Student: The target is a protein adenylyltransferase: MKSADEIRKILRECLPEIQKKYGVTSIGIFGSYARGEAAPASDIDIIVEFDKPIGWELVDLADYLESRLHHNVDLVIRRSLHPLIRDTILAEVQYA

The starting design is a 72-residue minibinder: PRKFMVVGGFFKLARALRRELKETGDIKGVMEIVEKALRELEELKKKDPEFYKYYEVHVPMFRVLLEELRAQ

How does it sit?

Tutor: All structures and binding effects here are computed, not observed. Binder helix 1 lays Phe10 and Phe11 against target Leu58, while its Lys12, Arg15 and Arg18 form salt bridges. Helix 3 covers target Pro53 through Trp56 and reaches target Pro83. Each trial mutates the best design so far, the template.

Student: Binder Val7 grazes target Ser80, both phenylalanines touch target Leu58, and Phe11 also meets target Ala62, Asp74 and Leu75. Does the design bind better with V7F/F10V/F11E?

Tutor: No, it is predicted to bind worse. Phe7 reaches target His82 and Ile85, but Val10 only grazes Leu58, and Glu11 sits near the negative Asp74. Lost packing and repulsion probably contribute.

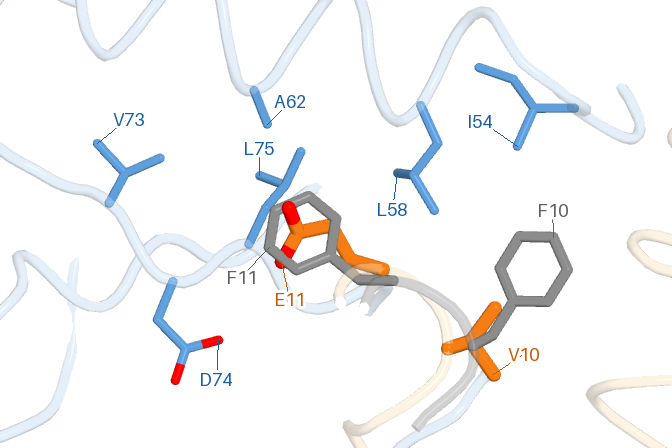
F11E and F10V near target Leu58 and Asp74, with old side chains gray, new ones orange and target residues blue. The close-ups each come from a single predicted structure, whose polar contacts are dashed; the discussion ignores those that don't recur across predictions.

Student: Binder Ala14 scarcely reaches target Trp56 and Val59. Should A14V go into affinity maturation?

Tutor: Yes, it greatly boosts predicted binding and joins the template. Val14 packs against both residues, so its two extra methyl groups likely fill a hydrophobic gap.

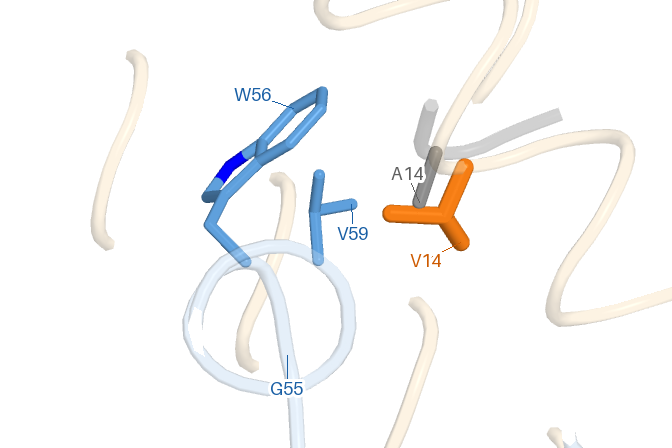
A14V beside target Trp56 and Val59.

Student: Binder Arg2 and Val6 have no steady target contact, and Glu68 rests on target Trp56. What does R2P/V6S/E68Q do to affinity?

Tutor: It raises predicted affinity, and all three are kept. Gln68 still packs on Trp56 and hydrogen-bonds to its backbone and to target Glu57. A neutral amide plausibly suits that acidic neighbour, though its effect is not isolated.

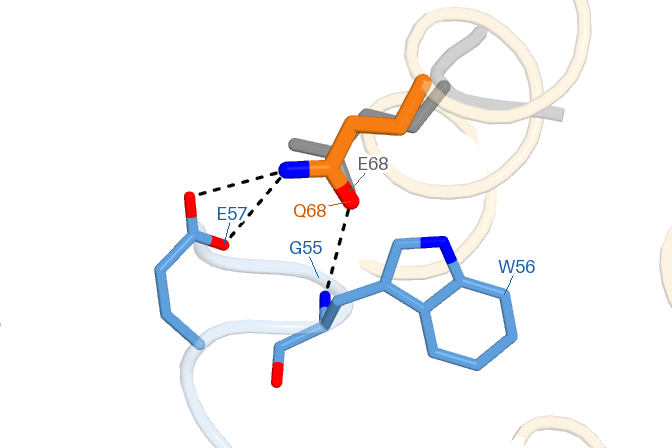
E68Q beside target Trp56 and Glu57.

Student: Binder Lys22 and Ile33 lack steady target contacts, while Tyr55 brushes target His82. Tell me if K22D/I33K/Y55Q compromises binding.

Tutor: It doesn't; predicted binding strengthens, making this the template. Gln55 merely brushes target Ser80, and the other two still lack contacts. Binder Leu21 and Val30 now reach target Trp56, so the benefit may be indirect.

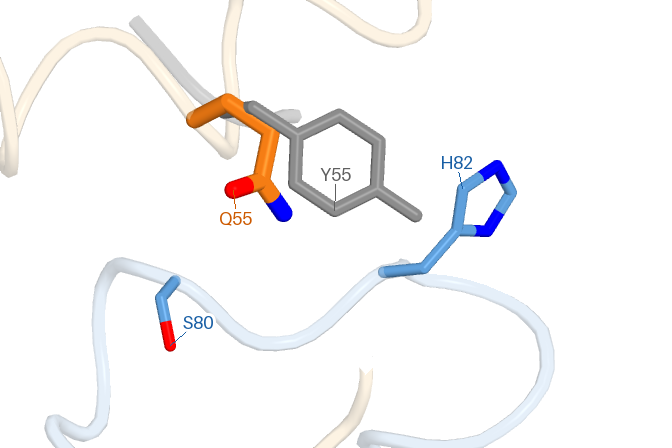
Y55Q near target Ser80 and His82.

Student: Binder Gly8 skims target Asp74 through Val76, Lys12 pairs with that aspartate, and Leu69 touches target Trp56. Does G8I/K12Y/L69K make the binder stickier?

Tutor: No, far less sticky in the predictions. Ile8 packs on Val76, Tyr12 trades the salt bridge for a hydrogen bond and packing, and Lys69 stays on Trp56. Charge beside that ring, or losing glycine's flexibility, could be costly.

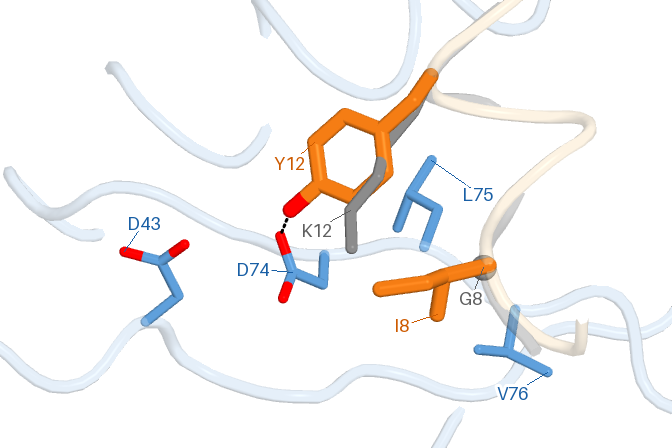
K12Y and G8I near target Asp74 and Val76.

Student: Binder Arg18 packs on target Trp56 and Val59, bonding to the former's backbone and to target Asp60. Tyr54 covers target Leu81 through Pro83, and Val64 covers target Pro53 through Gly55. How does R18L/Y54W/V64T change binding?

Tutor: It erodes predicted binding. Leu18 keeps only the packing, Trp54 loses Leu81, and Thr64 loses Pro53. Thinner hydrophobic contact along helix 3 may matter, but the mutations are not separated.

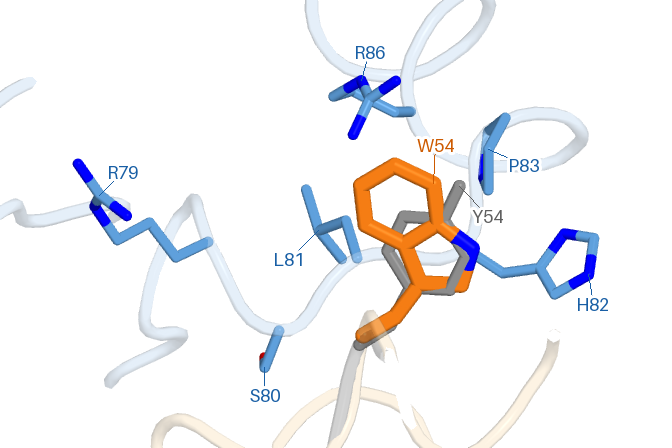
Y54W near target Leu81, His82 and Pro83.

Student: Binder Phe10 touches target Leu58 and Ile77, Phe11 keeps its starting contacts, and Leu65 lies on target Gly55 and Trp56. Is binding better with F10L/F11V/L65K?

Tutor: No, it is predicted to be far worse. Leu10 hardly reaches its partners, Val11 loses target Ala62 and Asp74, and Lys65 loses Gly55. Smaller or charged side chains probably cover this surface poorly.

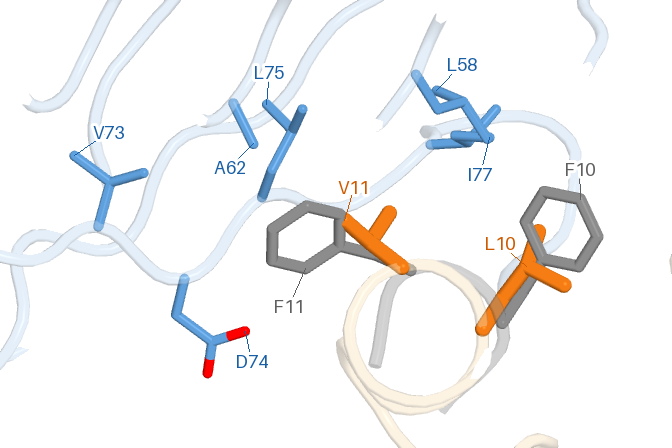
F11V and F10L near target Leu58, Leu75 and Ile77.

Student: Binder Leu21 leans on target Trp56. Should L21F go into affinity maturation?

Tutor: It's optional; predicted binding seems unaffected, and the template stays. Phe21 makes no steady target contact and binder Val30 also leaves Trp56, suggesting both contacts are dispensable.

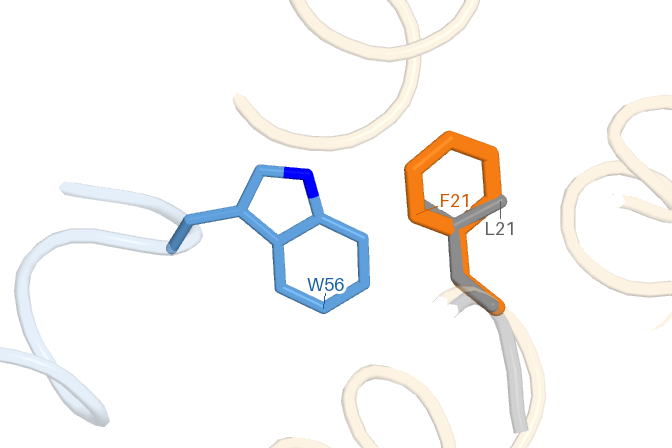
L21F with target Trp56.

Student: Binder Arg18, Leu21 and Gln68 all touch target Trp56, with the arginine and glutamine bonding to its backbone. What does R18V/L21Y/Q68L do to affinity?

Tutor: It sharply lowers predicted affinity. No reliable bound arrangement emerges, so the new contacts are unknown. Removing both hydrogen-bonding side chains together is only a possible cause.

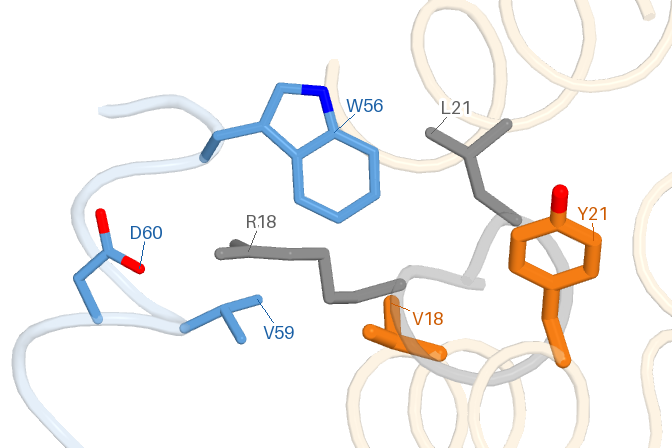
R18V and L21Y with target Trp56, Val59 and Asp60.

Student: Binder Val30, in helix 2, also meets target Trp56. Does V30L compromise binding?

Tutor: No, predicted binding is intact, though the template keeps valine. Leu30 has no lasting target contact, which again suggests a peripheral position.

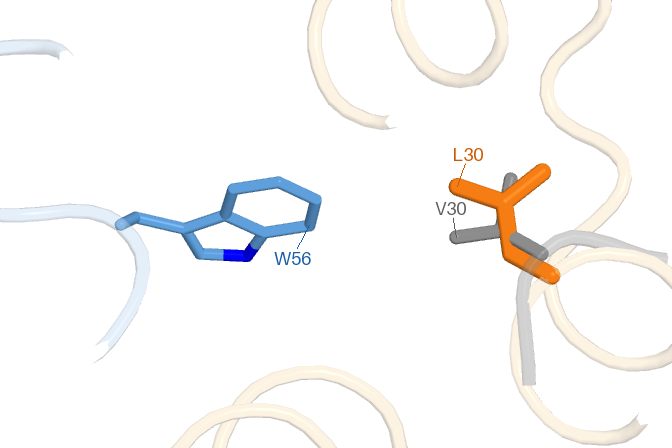
V30L with target Trp56.

Student: Binder loop residue Val7 now sits against target Val76, Leu81 and Ile85. Does V7F alone make the binder stickier?

Tutor: No, about equally sticky as modelled, so it is not kept. Phe7 adds target Phe30 and Ile89, but binder Lys12 loses its salt bridge and Tyr54 loses Leu81, perhaps cancelling the gain.

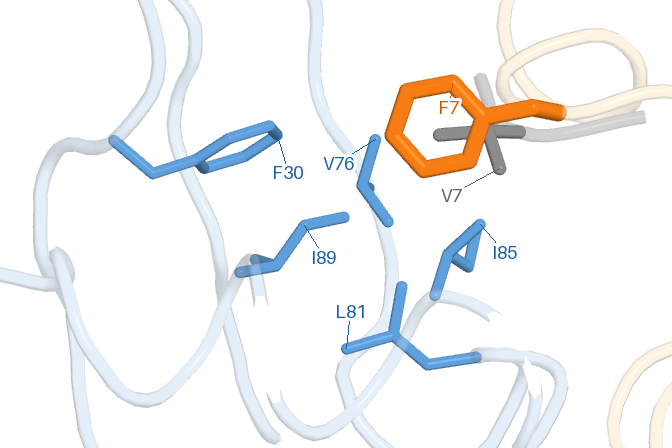
V7F among target Phe30, Val76, Ile85 and Ile89.

Student: Binder Arg18 has those polar bonds to target Trp56 and Asp60. How does R18K change binding?

Tutor: It leaves predicted binding as is, and the template stands. Lys18 loses both bonds but still packs on target Trp56 and Val59, so those bonds appear nonessential here.

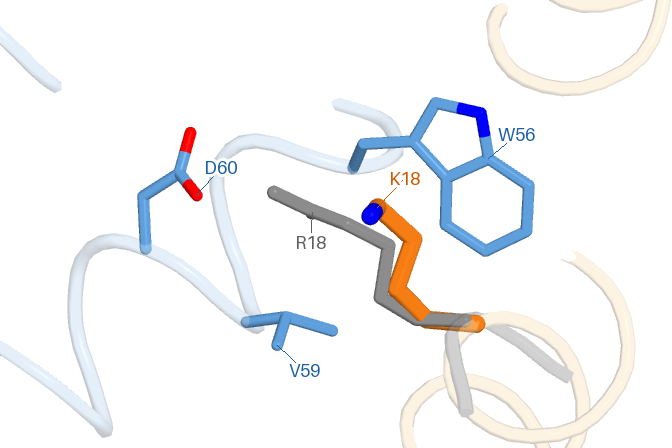
R18K near target Trp56, Val59 and Asp60.

Student: Binder Val7 and Tyr54 share target Leu81 among their contacts, and Val57 touches target Ser80. Does the design bind better with V7Y/Y54Q/V57L?

Tutor: No, predicted binding is worse. Tyr7 gains target Phe30 and Ile89 but loses Leu81, Leu57 adds target Arg79, and Gln54 retains only target Pro83. Losing the ring at binder position 54 may outweigh the additions.

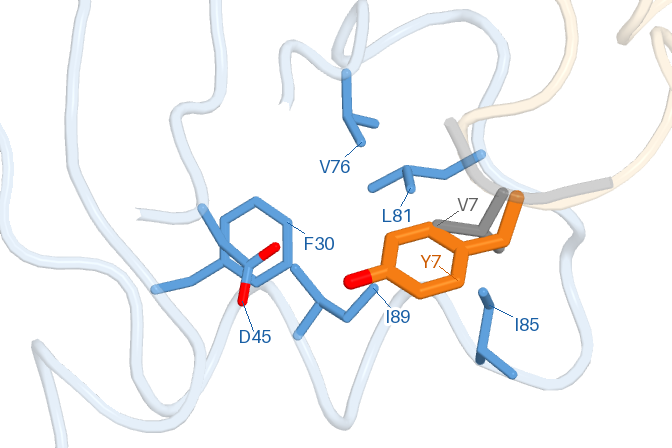
V7Y among target Phe30, Val76, Ile85 and Ile89.

Student: Binder Phe10 packs on target Leu58 and Ile77, Tyr54 spans target Leu81 through Pro83, and His58 grazes target Ile77 and Ser80. Should F10H/Y54M/H58E go into affinity maturation?

Tutor: No, it severely undermines predicted binding. Glu58 packs on Ser80, but His10 loses steady contact and Met54 holds only Pro83. Binder Met61 also leaves target Pro53, Ile54 and Ile77, suggesting that the hydrophobic centre loosens.

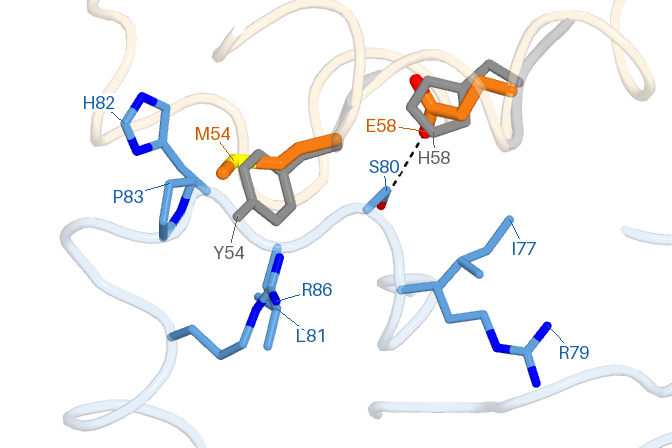
Y54M and H58E near target Ile77, Ser80 and Pro83.

Student: Binder Phe10 and Tyr54 start as before, while Arg15 touches target Val59 and forms salt bridges with target Asp63 and Glu66. What does F10D/R15V/Y54H do to affinity?

Tutor: It lowers predicted affinity. Asp10 swaps its packing for a hydrogen bond to target Ser80, Val15 loses the salt bridges, and His54 misses target Leu81. The new bond probably cannot repay those losses.

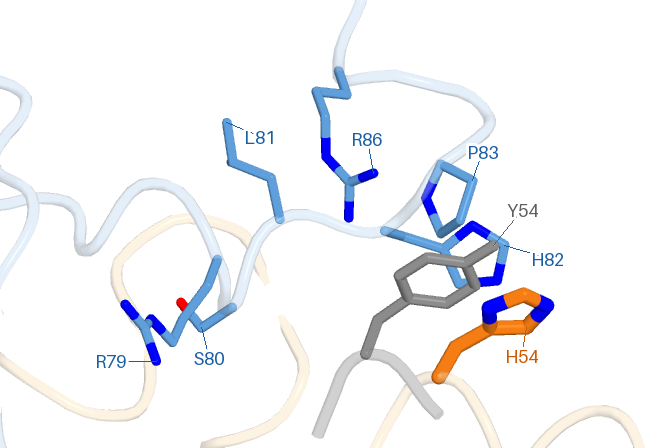
Y54H near target Leu81, His82 and Pro83.

Student: Binder Val7 touches target Val76, Leu81 and Ile85; Phe11 meets target Leu58, Ala62, Asp74 and Leu75; and Gln55 brushes target Ser80. Tell me if V7L/F11M/Q55V compromises binding.

Tutor: Yes, predicted binding suffers. Leu7 trades Leu81 for target Ile89, Met11 keeps only Leu58 and Leu75, and Val55 has no steady partner. Flexible methionine may fill the site less well than a flat ring.

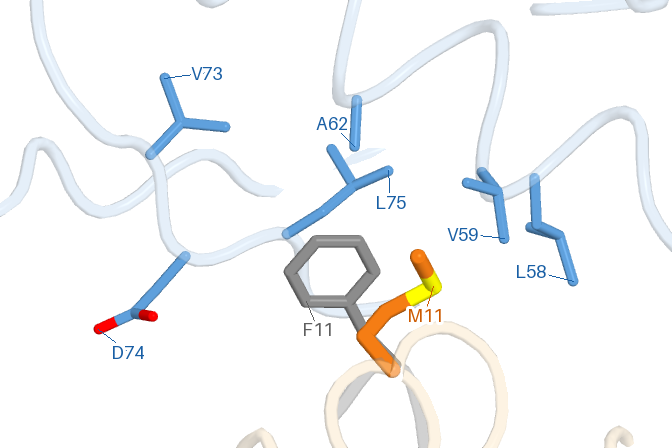
F11M near target Leu58, Ala62, Asp74 and Leu75.

Student: Binder Leu65 rests on target Gly55 and Trp56. Does L65K alone make the binder stickier?

Tutor: No, it is predicted to be far less sticky. Lys65 keeps Trp56 but loses Gly55, and binder Phe10 slips off target Ile77. Burying a charge is the likely cost. This mutation could also explain much of the drop with F10L/F11V/L65K.

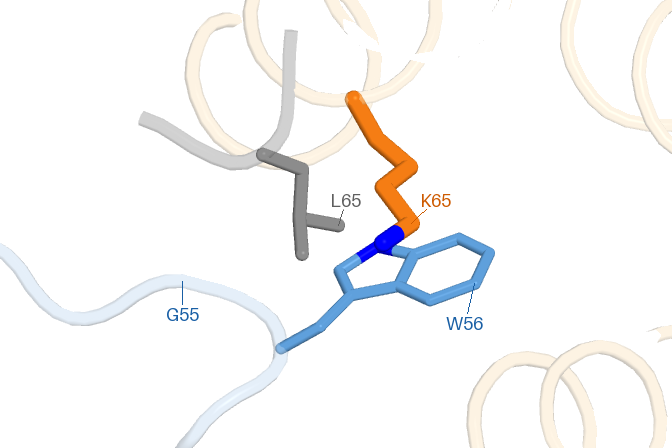
L65K beside target Gly55 and Trp56.

Student: Which design ranks best overall?

Tutor: The one carrying A14V, R2P/V6S/E68Q and K22D/I33K/Y55Q has a confidently modelled interface and is predicted to bind far better than the start: PPKFMSVGGFFKLVRALRRELDETGDIKGVMEKVEKALRELEELKKKDPEFYKYQEVHVPMFRVLLEQLRAQ

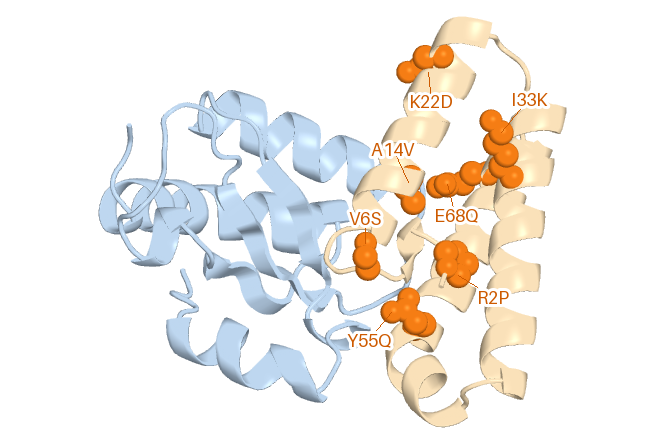
The final complex, with the target pale blue, the binder pale orange and side chains that differ from the start as orange spheres.

Student: What does this target want from a binder?

Tutor: The predictions favor hydrophobic cover around target Trp56. Single mutations give the clearest evidence: valine over alanine at binder position 14, and leucine over lysine at 65.

Grouped mutations suggest keeping binder Phe10 and Phe11 over target Leu58, and binder Tyr54 against target Leu81 through Pro83. They also favor polar partners for the target's acidic residues: neutral Gln68 beside target Glu57, and positive Arg15 beside target Asp63 and Glu66.

Binder positions 7, 18, 21 and 30 each tolerate the single substitution tried, without predicted gain. The predictions argue against putting charge into the hydrophobic patches, shrinking the aromatic side chains, or replacing both hydrogen-bond partners of target Trp56 at once.